Substitutions in a minibinder against ribosomal protein bL9

The target is the bacterial large ribosomal subunit protein bL9.

Target sequence: MKILLNEDVAKLGKAGQVVEVSTGYARNFLIPKKKGVEATAKIMEEWKEKKAAEEARRKKEEAEAIAKAAELSGKTVTVKAKAGDNGRLFGTITAQSVADAIKQQLNFDVDKKKIVLPDEIKNVDNYQVTVRLSGAASAEITLKVAPDA

Starting binder, the first template: GKSIKEIIKEFFKIFKEIFKELAKRAKEKGDEKLESIAESDIIWLEEAEDMSVEEQLQVIKDLIDFLKEQ

In silico complex, binder last:
């Protein structure tokens, strides 16, 4: 029986491959476990259409991420923190604080997990921060750490 | 004595060897369809090692039925 695999199956094949298997294996494992379907002409056509739509969506999302990165790059955000008279910070600047500042000041929604902070933010100063968006798309912004009155 | 799970494990080992020989002979004869089918049943036996006893017995039954036709 010819089976179109819906997912990678170890030693058998990869998602989208058509493989020749025993009828027992197909009907008692692969099909019931939703790892594949019988490879008919109609199913092959539907699979090709689904893959084309997924690729088109992925390309659109990538293009949008590149545009957002270009728009965000070179911007400055300010985060206020408690500091001593010498400019040394009492606490830690978190990725969440930076994400909140980007949202509030630049009107961008950014996942805090995508924000790459310098290793040591110990003083009132300006820092370079990388915001990873999608794939290879990233933006460089300036983080201004200012004293909280 | 041996448990039912131990007996099934021994049968799976024997069937893997039978199907490896079948795949080898199919390859030597240029029967690509039979080679692929035999190889798929080896993969199924490996995947079935962690299945329930009832499911494992069904695999054995299906493989016996296949071998009767060869």
């Amino acid at each position: 029986m010819k089976i179109l695999l819906n997912e990678d199956v170890a030693k058998l094949g990869k998602a989208g491959q058509v493989v020749e298997v025993s009828t027992g294996y197909a009907r008692n494992f692969l099909i019931p476990k939703k790892k594949g379907v019988e490879a008919t002409a109609k199913i092959m056509e539907e699979w090709k259409e689904k893959k084309a739509a997924e690729e088109a969506r992925r390309k659109k999302e990538e293009a949008e991420a590149i545009a957002k990165a270009a728009e965000l790059s070179g911007k400055t955000v300010t985060v206020k923190a408690k500091a001593g008279d010498n400019g040394r910070l009492f606490g830690t600047i978190t990725a969440q604080s930076v994400a909140d500042a980007i949202k509030q000041q630049l009107n961008f929604d950014v996942d805090k997990k995508k924000i790459v902070l310098p290793d040591e933010i110990k003083n009132v100063d300006n820092y370079q921060v990388t915001v990873r968006l999608s794939g290879a798309a990233s933006a460089e912004i300036t983080l201004k750490v200012a004293p909280d009155a | 004595g041996k448990s039912i799970k131990e007996i099934i494990k021994e049968f799976f080992k024997i069937f893997k060897e039978i199907f490896k020989e079948l795949a080898k002979r199919a390859k030597e004869k240029g029967d690509e369809k039979l080679e692929s089918i035999a190889e798929s049943d080896i993969i199924w036996l490996e995947e079935a090692e962690d299945m329930s006893v009832e499911e494992q017995l069904q695999v054995i039954k299906d493989l016996i039925d296949f071998l009767k036709e060869q």

All structures and binding outcomes here are computed predictions, and none has been measured.

Round 1. I43N+E47H has a negative predicted effect. Both positions lie on the binder's second helix. I43 rests against target K11 and L12, whereas N43 leaves them and hydrogen bonds to target Y25 and the backbone of A10. H47 keeps the glutamate's contact with target F29 but loses its hydrogen bond and packing with Y25. The new polar bonds may not repay the lost nonpolar contact, though either substitution could be responsible. The template is unchanged.

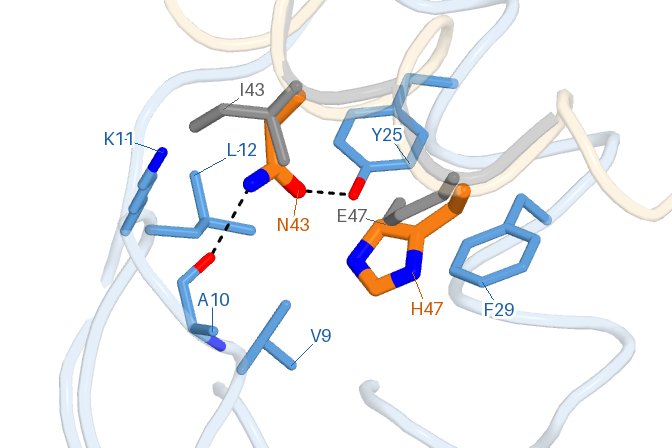
I43N+E47H, with old side chains in gray, new ones in orange, and target residues including A10, K11, L12, Y25 and F29 in blue. These views use one predicted model apiece and draw its polar contacts as dashes; the text counts only contacts that most of the models share.

Round 2. For S40F+D62L the predicted effect is about neutral. Binder S40 touches target V21 and Y25 and hydrogen bonds to the S22 backbone. F40 gives up that bond but extends to target V9, L12 and V19. On the third helix, L62 touches target N28 without the aspartate's hydrogen bond. Nearby contacts shift too: binder S36 gains a bond to the target E20 backbone, while binder E46 loses its salt bridge to target K11. Gains and losses appear to cancel, and neither substitution is kept.

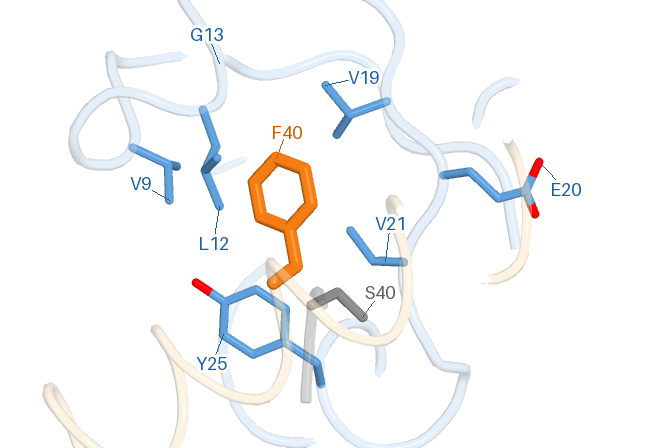
S40F with target V9, L12, V19, V21 and Y25.

Round 3. E46Y+E47P has a strongly negative predicted effect, and the binder can no longer be placed reliably on the target. Tyrosine cannot form the salt bridge from binder E46 to target K11, and proline cannot supply the hydrogen bond from binder E47 to target Y25. Proline also lacks a backbone NH and may distort the second helix. The pair is dropped.

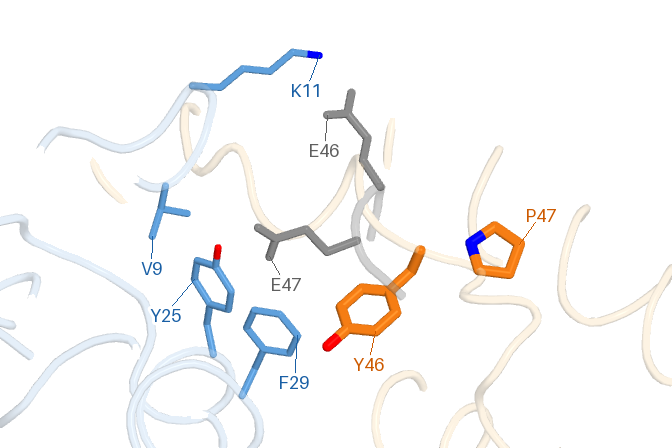
E46Y+E47P laid onto the template's pose, with target V9, K11, Y25 and F29.

Round 4. With F11A+W44F, the predicted effect is strongly negative, leaving no trustworthy binding arrangement. Binder W44 lies against target G24, Y25, N28 and F29, and phenylalanine offers a smaller ring with no polar group. Binder F11, on the first helix, has no lasting target contact, but trimming it to alanine could weaken the binder's own core. The two explanations cannot be separated, and the template stays.

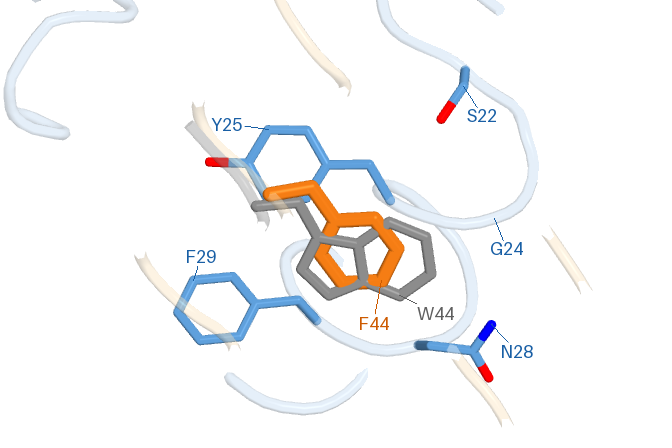
W44F with target G24, Y25, N28 and F29.

Round 5. S40M+D41L is strongly negative in the prediction, and its position on the target is uncertain. Binder S40 and D41 both hydrogen bond to target S22, with S40 reaching the backbone. Methionine and leucine side chains can replace neither bond. Since round 2 tolerates losing the S40 bond, D41L is a reasonable suspect, but methionine may also fit less well than phenylalanine. Both are discarded.

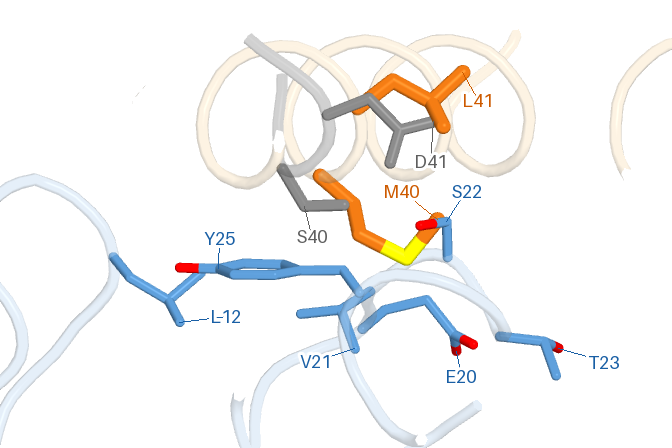
S40M+D41L laid onto the template's pose, with target E20, V21, S22 and Y25.

Round 6. On its own, I37K produces a large negative predicted effect. Binder I37, on the second helix, lies along target E20, V21 and S22, and K37 touches the same residues. A branched nonpolar side chain has become a flexible charged one, with no salt bridge to E20 appearing. The contacts do not explain the drop. The template keeps I37.

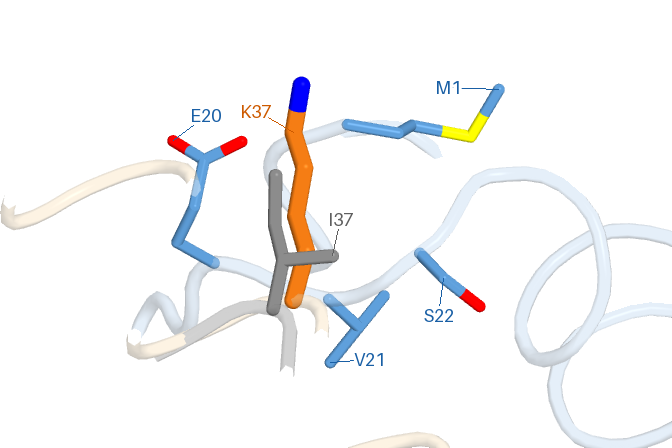
I37K with target M1, E20, V21 and S22.

Round 7. The predicted effect of E47W is strongly negative. W47 still touches target F29 and reaches target V9, but the glutamate's packing and hydrogen bond with Y25 are gone. An aromatic side chain might seem well suited to this nonpolar patch, yet the bulky indole may be hard to accommodate without disturbing its neighbors. E47 remains.

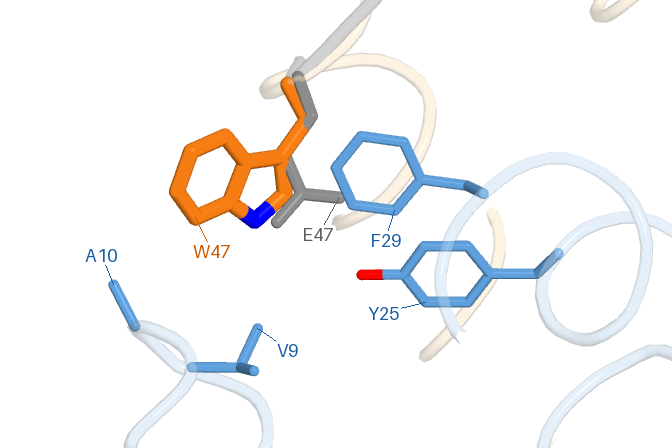
E47W with target V9, A10, Y25 and F29.

Round 8. E46N+E55L gives a negative predicted effect. The shorter, uncharged N46 makes no persistent target contact, so the salt bridge to target K11 disappears. Binder E55, on the third helix, only grazes target K33, and L55 loses even that. Removing acidic groups near target lysines plausibly costs electrostatic attraction, although neither substitution is tested alone. The template is retained.

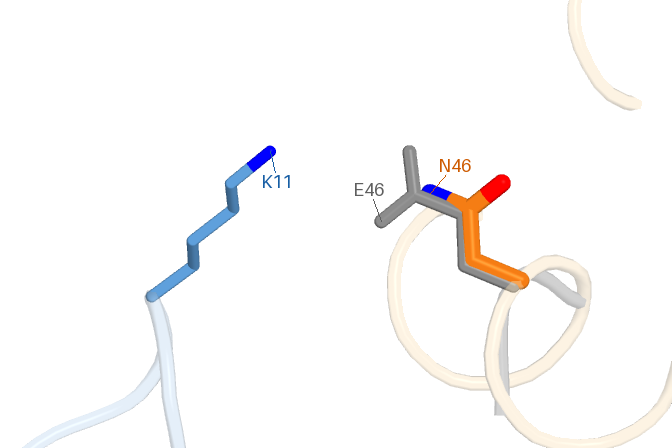
E46N with target K11.

Round 9. E47V leaves the prediction essentially unchanged. V47 touches target F29 and, like W47, loses the interactions with target Y25. The hydrogen bond from binder E47 therefore looks dispensable, which points toward size or shape as the likelier problem in round 7. With no gain, valine is not adopted.

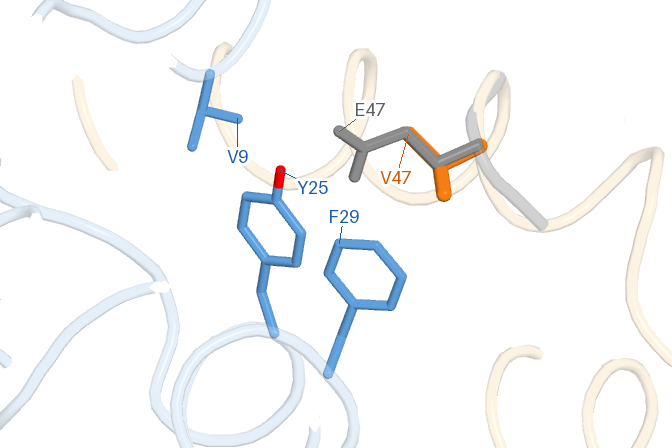
E47V with target V9, Y25 and F29.

Round 10. For I43Q+M51I, the predicted effect is large and negative. Q43 hydrogen bonds to the target A10 backbone but leaves K11 and L12, much as N43 does. In the loop after the binder's second helix, M51 reaches target F29, while the shorter, branched I51 makes no lasting contact. Binder E47 also stops packing against target Y25. Lost nonpolar contact at either substituted position could account for the result, and neither is carried forward.

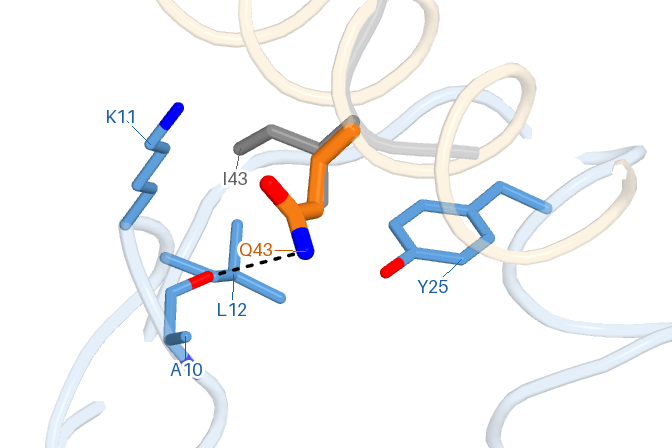
I43Q with target A10, K11, L12 and Y25.

Round 11. I37V+I43V comes out about neutral in the prediction. Each side chain loses a carbon while staying branched and nonpolar. V37 holds target V21 and S22 but no longer reaches E20, and V43 holds target K11 but not L12. Binder E55 gains a salt bridge to target K33, which may offset the smaller contact surface. The template keeps both isoleucines.

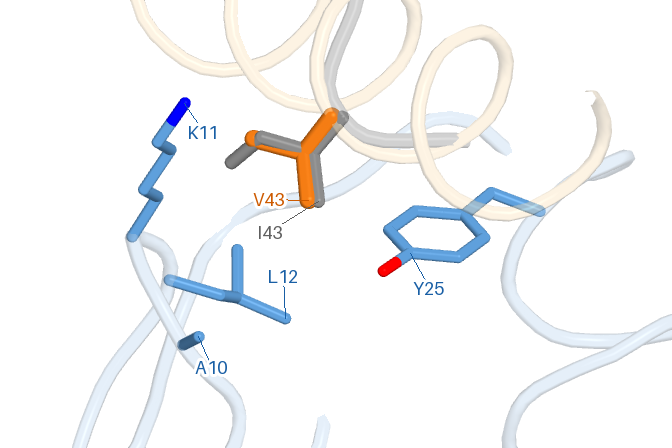
I43V with target A10, K11, L12 and Y25.

Round 12. W44Y has a positive predicted effect. Y44 preserves the tryptophan's contacts with target G24, Y25 and F29 and gives up N28. Around target Y25, binder I43 gains a contact and binder E47 loses its packing. The smaller ring may let the second helix settle more comfortably, and no hydrogen bond from the new hydroxyl is seen. This also suggests that ring size alone does not explain round 4. The W44Y variant becomes the template.

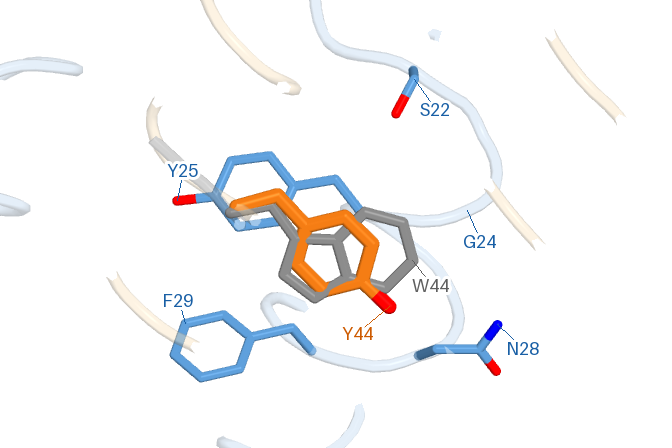
W44Y with target G24, Y25, N28 and F29.

Round 13. With S3M+I37K, the predicted effect is positive. Binder position 3, on the first helix, has no sustained target contact as either serine or methionine. K37 touches target E20, V21 and S22 just as I37 does, and binder F66 on the third helix now meets target S22. I37K alone is strongly negative in round 6, so its effect seems to depend on context, whether Y44, M3 or both. The contacts do not reveal why, and neither new substitution can be credited alone. Both join Y44 in the template.

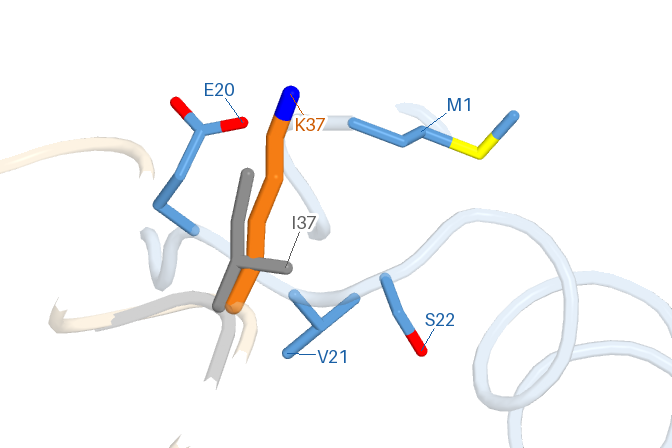
I37K with target M1, E20, V21 and S22.

Round 14. S40I+E47F has a strongly negative predicted effect, with no dependable placement of the binder. Isoleucine removes the hydrogen bond from binder S40 to the target S22 backbone and adds branched bulk beside target V21 and Y25. F47 puts a large ring where the glutamate touches target F29, recalling E47W. Crowding at either position is plausible, and the template stands.

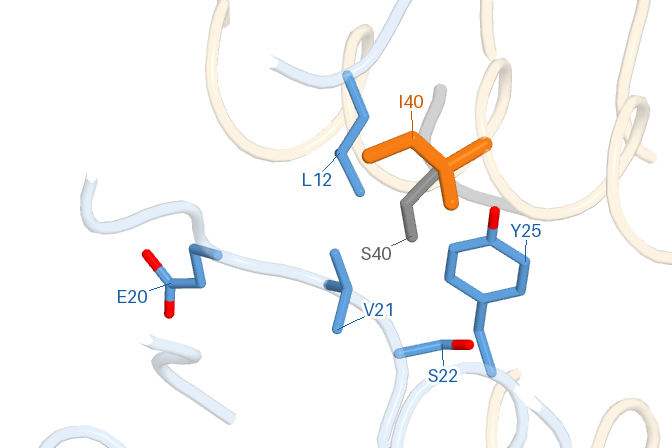
S40I with target L12, V21, S22 and Y25.

Round 15. K5R+K29A has no appreciable predicted effect. Both positions are on the binder's first helix, and neither holds a target contact before or after. Arginine preserves a positive charge and alanine removes one, apparently too far from the interface to matter. The pair is not kept.

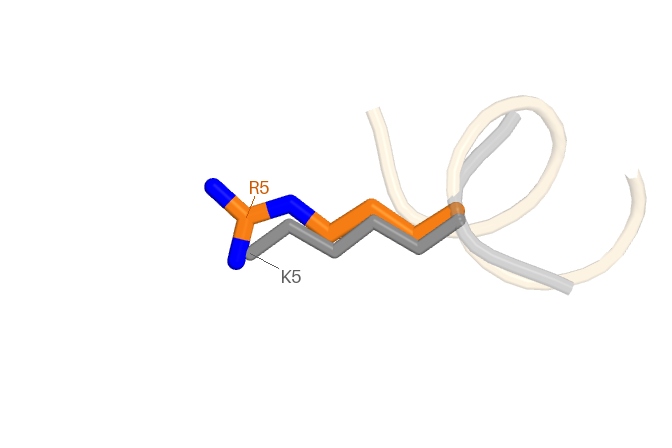
K5R, with no target residue close enough to be drawn.

Round 16. The predicted effect of I43K is strongly negative, and the model no longer finds a convincing binding position. Binder I43 lies against target L12 and K11, so lysine would bring a positive charge next to another lysine and a nonpolar side chain. Together with the asparagine, glutamine and valine variants, this single substitution suggests that position 43 needs nonpolar character. The template keeps I43.

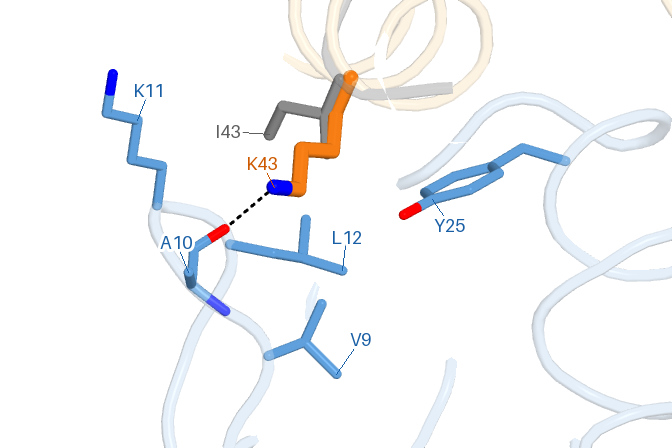
I43K with target V9, A10, K11, L12 and Y25.

The best design is the template from round 13, S3M+I37K+W44Y. It is predicted to bind better than the starting design, and its interface is modelled with confidence.

Final sequence: GKMIKEIIKEFFKIFKEIFKELAKRAKEKGDEKLESKAESDIIYLEEAEDMSVEEQLQVIKDLIDFLKEQ

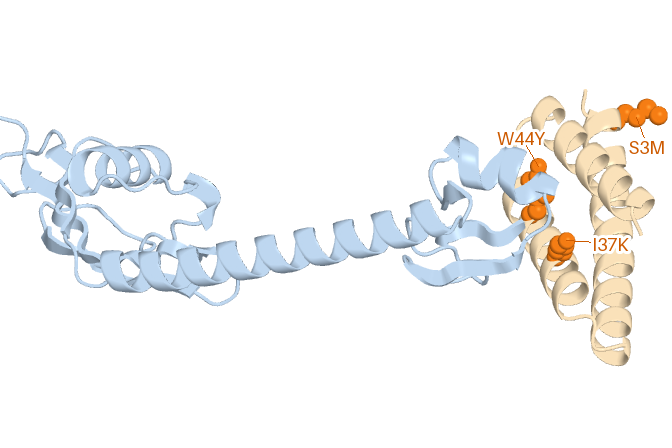
The final complex, with the target in pale blue, the binder in pale orange and the side chains that differ from the start as orange spheres.

The predictions favor a binder whose second helix carries most of the interface. Position 43 prefers a branched nonpolar side chain against target K11 and L12. Tyrosine is the best residue tried at 44, covering target G24, Y25 and F29. Position 47 accepts glutamate or valine beside target F29, which binder M51 also reaches. Along target E20, V21 and S22, isoleucine serves at 37, valine is tolerated in a pair, and lysine is favored only in the design that also has M3 and Y44.

The favored design retains binder S40 and D41 as hydrogen bond partners for target S22, E46 as an acidic partner for target K11, and D62 bonded to target N28. These are tested only in pairs, and round 2 shows that some can be traded for nonpolar contact without a predicted gain. The predictions argue against polar or charged residues at 43 and large aromatic rings at 47. With less certainty, they also discourage proline in the second helix, aliphatic replacement of S40 and D41 together, and trimming binder F11 or M51.